The target is a co-chaperone DjlA N-terminal domain-containing protein from Nitrobacteraceae, possibly just one domain of it: MAGRKSTVIVVPGESGRVMFGSIKAFISRAIEDASQRKNVEQRELLIVTAALLIHVATVHSELSDIRRARLHAIFKSHYGLDDAPTTQLLVNADALARSAVDLYRFTRRLNELLDDDGRRRIVQLMWETVYADQRVNEFEENLIWRAADLLGVSSRQRVELRQRVIAGIKNLAAVSA

The starting design is a 78-residue minibinder: PSEEEIKHIKLMIEELKELIEFVEKYIEELENDLHDELTGNGFGIVPSKIEELIEEIALLKGIVEWLEEQLEEAEGML

Predicted starting complex, target first:
């Protein structure tokens, strides 16, 4: 309670109308600015994540339609995006992924933004993306292992996350049939 | 109080209510973000960002309390 009054913006006492108007404008502007910064930070996290997933899914071949659809589903379901924002995100992320020389650019930024649980989720999403067409080639597997290592995810956790994704695919196929 | 003064007070009351609602809406957004992070349904952001979120929510609630005091005061003038 006590500290809240110390943030009061005092306009010298010419008019209560002037003081309140200035305070309203200040508070509204501060909230709008904070909301904007939050949106920028979340967008950066999303685009780097998407770029990493695309990079892994295109290491050996072009992105298949099945994997593209899975990427759409991932960002809609895991990150709560609507169709149009997801499409725009993936277009921008594809451009970023094509411009990248190595994994370190993506994993370094993710390590700055995410804790261990967040990093494990990224590894799980990499497997979900490449397993979308129910095949994983040696190049994709090796790249995912390198990325997981750079993300600081243990070998045991990498195996557990891969098995969780495979089990999830088998359960979905059994229900769908 | 004159009719002119009453009109001005009522305008101030309406503006206070709008501002309170605006701030409360933003608090709700932040509380949802915090809840998601704490229950494992969020991004998995680093603890320092979680602490910043908690501190921002507390500050905004203090601003709402101050605005509610101003609103009560204005309503008392009628």
């Amino acid at each position: 309670m006590a500290g809240r009054k110390s943030t009061v913006i005092v306009v010298p006492g010419e008019s209560g109308r002037v003081m309140f108007g200035s305070i309203k404008a200040f508070i509204s502007r501060a909230i709008e600015d904070a909301s904007q910064r939050k949106n920028v930070e979340q967008r950066e996290l999303l685009i780097v994540t998407a770029a990493l997933l695309i990079h892994v899914a295109t290491v050996h071949s072009e992105l298949s339609d099945i994997r593209r659809a899975r990427l759409h589903a991932i960002f809609k379901s895991h990150y709560g995006l609507d169709d149009a924002p997801t499409t725009q995100l993936l277009v921008n992320a594809d451009a970023l992924a094509r411009s990248a020389v190595d994994l370190y650019r993506f994993t370094r930024r993710l390590n700055e933004l995410l804790d261990d649980d967040g990093r494990r989720r990224i590894v799980q999403l990499m497997w979900e993306t490449v397993y979308a067409d129910q095949r994983v080639n040696e190049f994709e597997e090796n790249l995912i292992w390198r990325a997981a290592d750079l993300l600081g995810v243990s070998s045991r956790q990498r195996v557990e996350l891969r098995q969780r994704v495979i089990a999830g695919i088998k359960n979905l196929a059994a229900v769908s049939a | 109080p004159s009719e002119e003064e009453i009109k001005h007070i009522k305008l101030m009351i309406e503006e206070l209510k709008e501002l309170i609602e605006f701030v409360e809406k933003y608090i709700e957004e932040l509380e949802n973000d915090l809840h998601d992070e704490l229950t494992g349904n969020g991004f998995g952001i680093v603890p320092s960002k979680i602490e910043e979120l908690i501190e921002e929510i507390a500050l905004l609630k203090g601003i709402v309390e101050w605005l509610e005091e101003q609103l009560e005061e204005a309503e008392g003038m009628l």

The site has two main parts. The binder's two helices lie against a target helix bearing hydrophobic Phe20, Ile23, Ile27 and Ile31, while the binder's connecting loop reaches target Leu45, Tyr79 and the stretch from Leu113 to Arg121. None of these binders has been made or assayed, so all structures and binding effects are predictions.

## Mutant 1: position 44

Q: What does phenylalanine in place of the binder's Gly44 do?

A: It is predicted to be damaging. This loop glycine makes a backbone-to-backbone hydrogen bond with target Asp115. The mutant cannot be placed reliably, but a ring plausibly crowds this close approach. The starting design remains the running best.

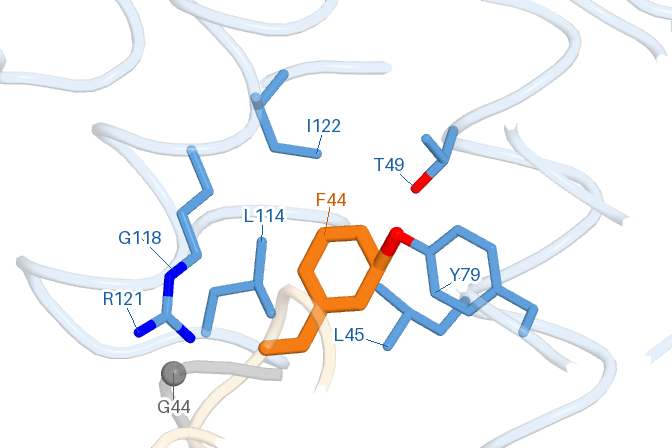
Phenylalanine in place of Gly44 near target Tyr79, Leu114 and Arg121, with the old side chain gray, the new one orange and target residues blue. Here and below, any dashes link polar atoms that lie close in one sampled model; the discussion ignores those that don't recur across predictions.

## Mutant 2: position 42

Q: How does glutamine fare in place of Gly42, in the same loop?

A: The change is computed to be unfavorable and is dropped. The glycine backbone hydrogen-bonds to target Arg121. Glutamine may resist a loop shape that glycine adopts easily, though the mutant's binding geometry is uncertain.

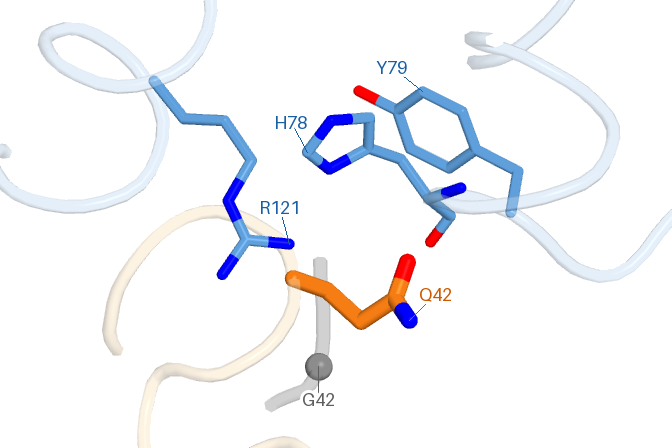
Glutamine in place of Gly42, laid onto the earlier pose beside target His78, Tyr79 and Arg121.

## Mutant 3: position 16

Q: What about phenylalanine in place of Leu16, in the binder's first helix?

A: It is predicted to be tolerated, with no clear gain. Either side chain rests against target Phe20, and binder His8 picks up a contact with target Arg17. The ring seems to offer little over leucine, which stays.

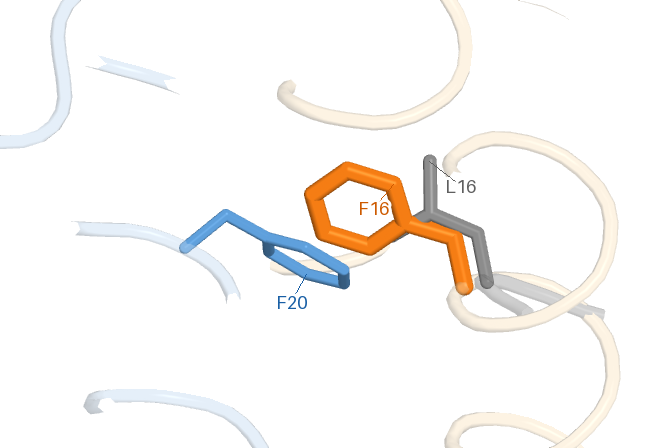
Phenylalanine in place of Leu16 beside target Phe20.

## Mutant 4: position 9

Q: What follows from glutamate in place of the binder's Ile9?

A: The mutation is predicted to destabilize the complex and is discarded. Ile9, in the first helix, has no persistent target contact, and the mutant's placement is doubtful, so the contacts do not explain the result.

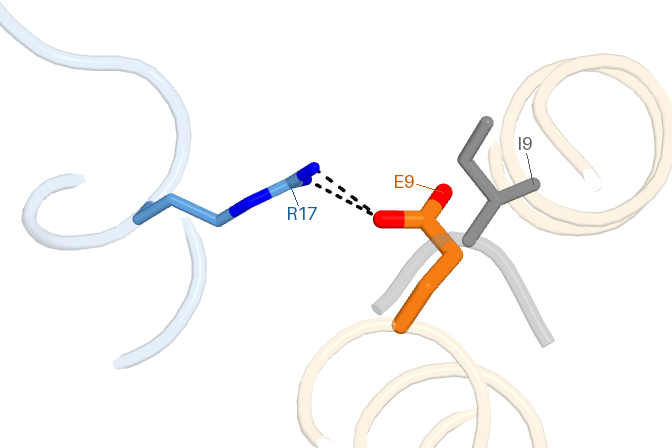
Glutamate in place of Ile9, shown with target Arg17.

## Mutant 5: position 49

Q: How does asparagine do in place of Lys49, in the binder's second helix?

A: It is computed to be unfavorable, so lysine stays. Lys49 forms a salt bridge with target Glu41. No dependable arrangement emerges for the mutant, but short, neutral asparagine cannot supply that charge pairing, a likely reason for the setback.

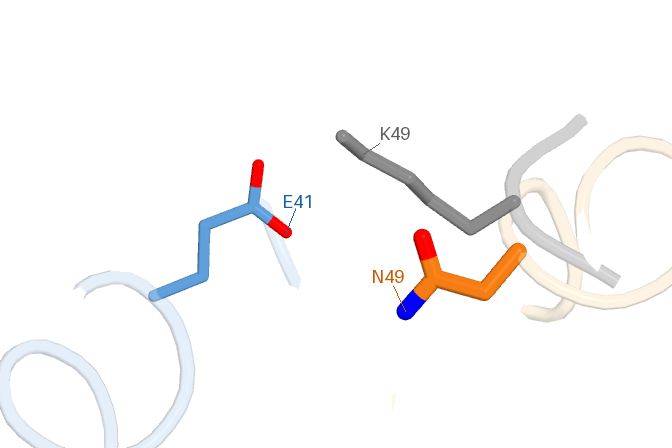
Asparagine in place of Lys49, laid onto the earlier pose beside target Glu41.

## Mutant 6: position 43

Q: What happens with serine in place of the binder's Phe43?

A: This mutation is predicted to be damaging and is not kept. From the loop, Phe43 nestles against target Gln42, Leu45 and Tyr79. Small, polar serine probably leaves that largely hydrophobic patch uncovered, although where the mutant sits is unclear.

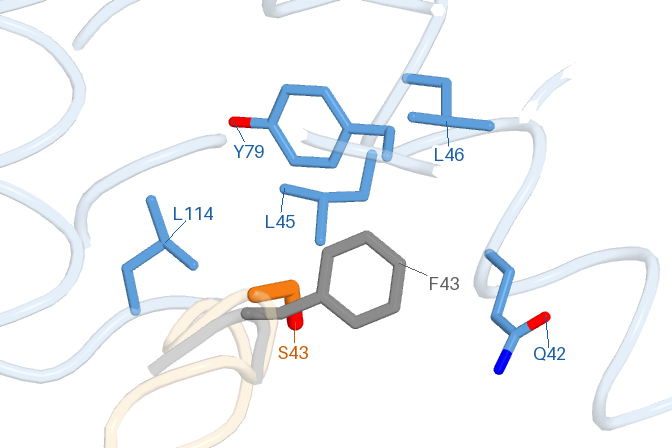
Serine in place of Phe43, laid onto the earlier pose among target Gln42, Leu45, Leu46, Tyr79 and Leu114.

## Mutant 7: position 45

Q: What does leucine in place of the binder's Ile45 do?

A: It is predicted to be advantageous and becomes the running best. In the loop, isoleucine only grazes target Leu113 and Asp115. Leucine also brushes target Leu45 and Leu114, and binder His8 gains contact with target Arg17. Branching farther from the backbone may fit this surface better, but such light contacts are thin evidence.

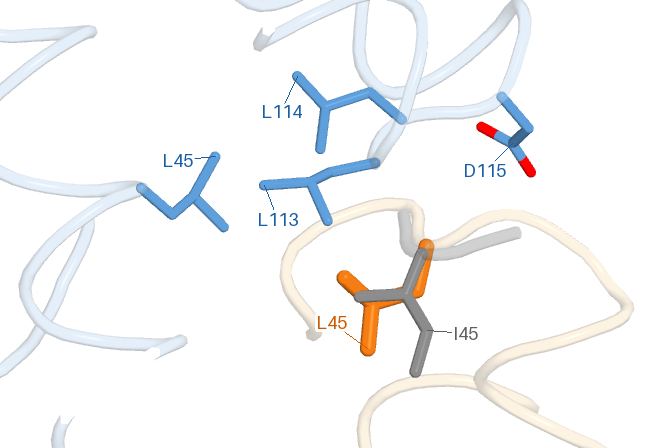
Leucine in place of binder Ile45 near target Leu45, Leu113, Leu114 and Asp115.

## Mutant 8: position 26

Q: How does tryptophan fare in place of Tyr26, in the binder's first helix?

A: It is predicted to destabilize the complex severely, so tyrosine stays. Tyr26 lies against target Ile31 and Ser35. The larger double ring may not fit there, though the mutant yields no trustworthy geometry to confirm this.

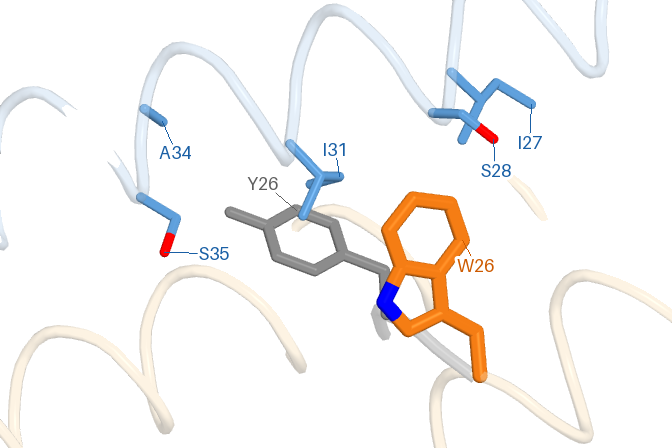
Tryptophan in place of Tyr26 near target Ile31, Ala34 and Ser35.

## Mutant 9: position 41

Q: What about lysine in place of Asn41, in the binder's loop?

A: The change is computed to be highly favorable and joins Leu45 in the running best. Asparagine has no lasting target contact, whereas lysine just reaches target His78 and Arg121. Elsewhere, binder Glu15 gains a salt bridge with target Lys24, binder Gln70 hydrogen-bonds to the backbone of target Thr7, and binder Met77 meets target Val10. The whole binder may settle more closely, but lysine's own faint contacts do not explain so large a gain.

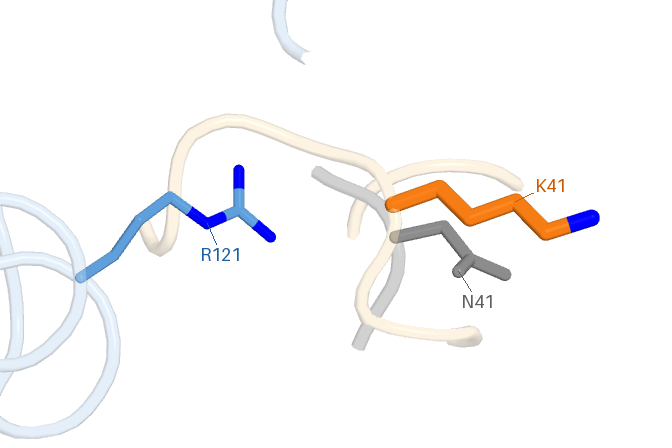
Lysine in place of Asn41 beside target Arg121.

## Mutant 10: position 16

Q: What follows from methionine in place of the binder's Leu16?

A: It is predicted to stabilize the complex and is carried forward. Like leucine, methionine presses against target Phe20. Binder His8 gains contacts with target Gly13 and Glu14, and binder Ile9 with target Pro12. Meanwhile, binder Glu15 loses its salt bridge, and binder Gln70 its packing against target Ile9. A flexible, unbranched chain may let the helix settle in a way that leucine and phenylalanine do not.

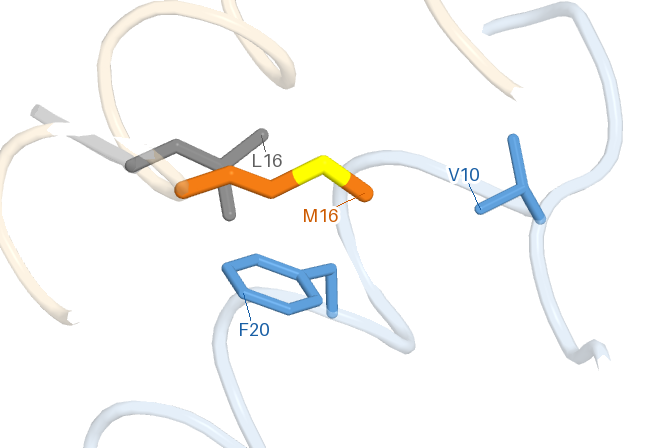
Methionine in place of Leu16 near target Val10 and Phe20.

## Mutant 11: position 26

Q: How does aspartate do in place of the binder's Tyr26?

A: It is predicted to be very damaging and is dropped. The mutant's position is unresolved, but a short, charged group is unlikely to replace the ring against target Ile31 and Ser35. Together with the tryptophan result, this suggests that both size and chemistry matter here.

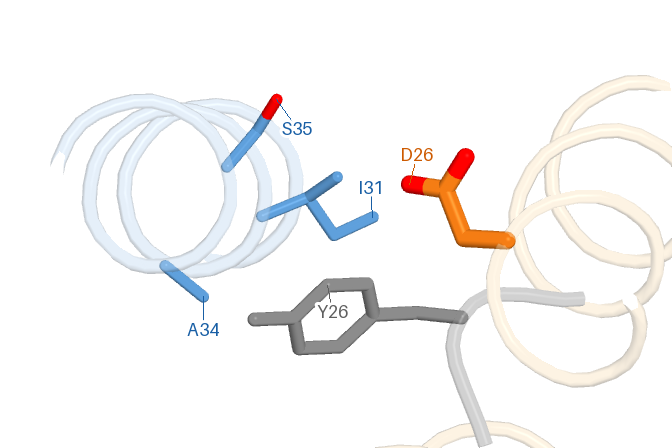
Aspartate in place of Tyr26 near target Ile31, Ala34 and Ser35.

## Mutant 12: position 43

Q: What happens with isoleucine in place of the binder's Phe43?

A: The swap is computed to be unfavorable, so phenylalanine stays. In the running best, the ring touches target Gln42, Leu45, Leu46 and Tyr79, of which isoleucine keeps only Leu45 and Tyr79. Binder Asp33 also loses its salt bridge with target Lys38, and binder Val46 its packing against target Leu113. As with serine, the ring's breadth seems to be missed, and hydrophobicity alone does not replace it.

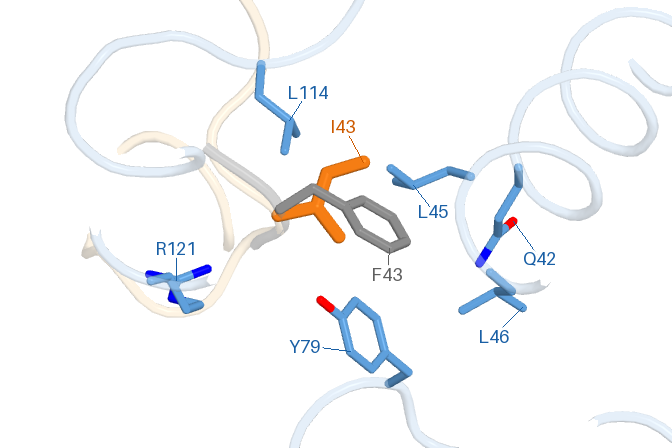
Isoleucine in place of Phe43 among target Gln42, Leu45, Leu46 and Tyr79.

## Mutant 13: position 65

Q: What does isoleucine do in place of Glu65, in the binder's second helix?

A: It is predicted to be neutral, leaving the running best unchanged. Neither residue holds a steady target contact. Binder Glu5 loses touch with target Pro12, and the salt bridge from binder Asp33 to target Lys38 disappears, suggesting that neither interaction is essential.

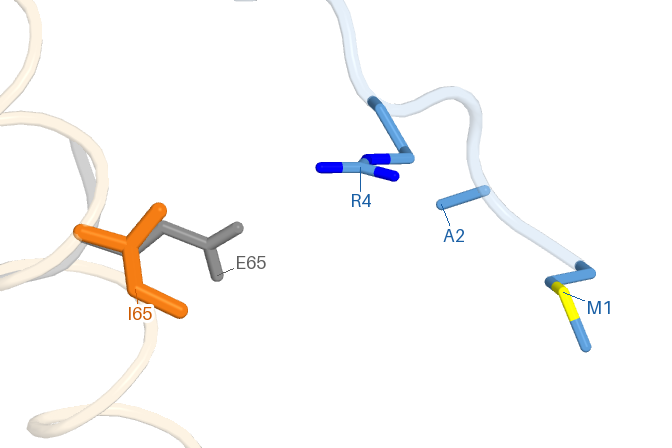
Isoleucine in place of Glu65, shown with target Met1, Ala2 and Arg4.

## Mutant 14: position 15

Q: How does lysine fare in place of Glu15, in the binder's first helix?

A: This charge reversal is computed to be strongly unfavorable and is discarded. Lysine keeps glutamate's contact with target Phe20 and adds target Lys24. Binder Gln70 regains packing against target Ile9, but binder His8 loses its contacts with target Gly13 and Glu14 and its hydrogen bond to target Arg17. Repulsion from the target's Lys24 and Arg17 may shift the helix.

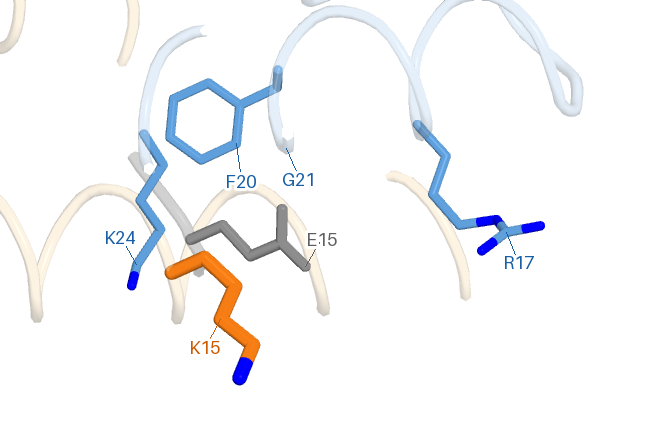
Lysine in place of Glu15 near target Arg17, Phe20, Gly21 and Lys24.

## Mutant 15: position 8

Q: What about tryptophan in place of His8, in the binder's first helix?

A: It is predicted to be tolerated without benefit, so histidine stays. Both rings lie against target Gly13, Glu14 and Arg17, but tryptophan lacks the hydrogen bond to Arg17. Contacts from binder Glu5 to target Pro12 and from binder Leu11 to target Arg17 also lapse. The broader ring may offset these losses.

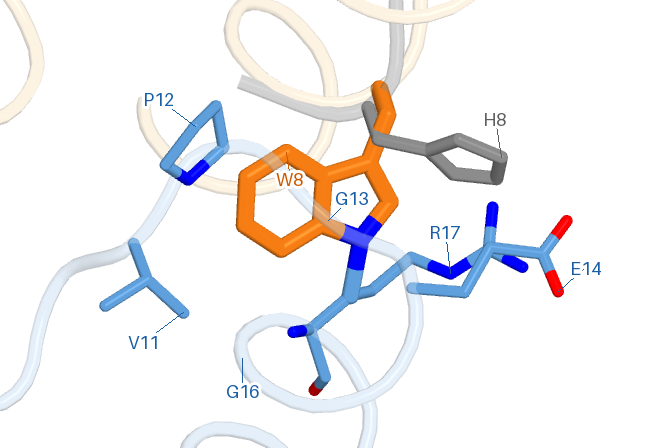
Tryptophan in place of His8 near target Pro12, Gly13, Glu14 and Arg17.

## What the predictions favor

The best design overall carries Lys41, Leu45 and Met16, and is predicted to be far more favorable than the start: PSEEEIKHIKLMIEEMKELIEFVEKYIEELENDLHDELTGKGFGLVPSKIEELIEEIALLKGIVEWLEEQLEEAEGML

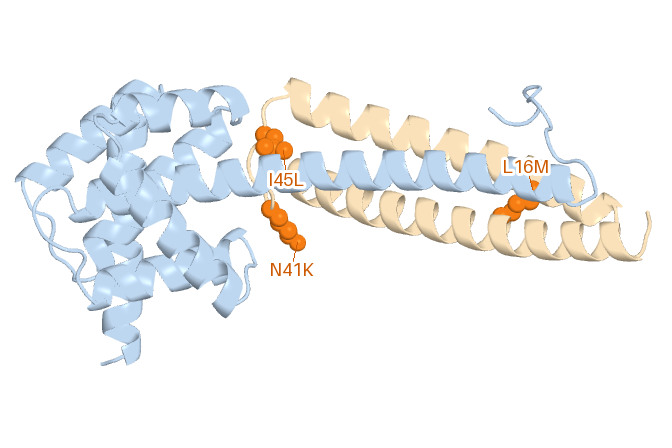
The whole final complex, with the target pale blue, the binder pale orange and side chains that differ from the start as orange spheres.

Along the target helix, the predictions favor a hydrophobic binder face. Flexible Met16 meets target Phe20, while binder Leu19, Phe22, Val23, Tyr26, Leu60 and Ile63 cover target Ile27 and Ile31. Binder Trp66, Gln70 and Met77 extend the interface onto the target's N-terminal loop, and binder position 8 accepts histidine or tryptophan.

In and near the binder's loop, they favor lysine at 41, glycines at 42 and 44, phenylalanine at 43, leucine at 45 and a positive Lys49 facing target Glu41. The backbones of binder Gly44 and Val46 pair with target Asp115 and Leu113.

The predictions argue against replacing those glycines with larger residues, shrinking Phe43, or putting tryptophan or aspartate at 26. They also disfavor glutamate at binder position 9 and, especially, a positive charge at 15, next to the target's basic residues.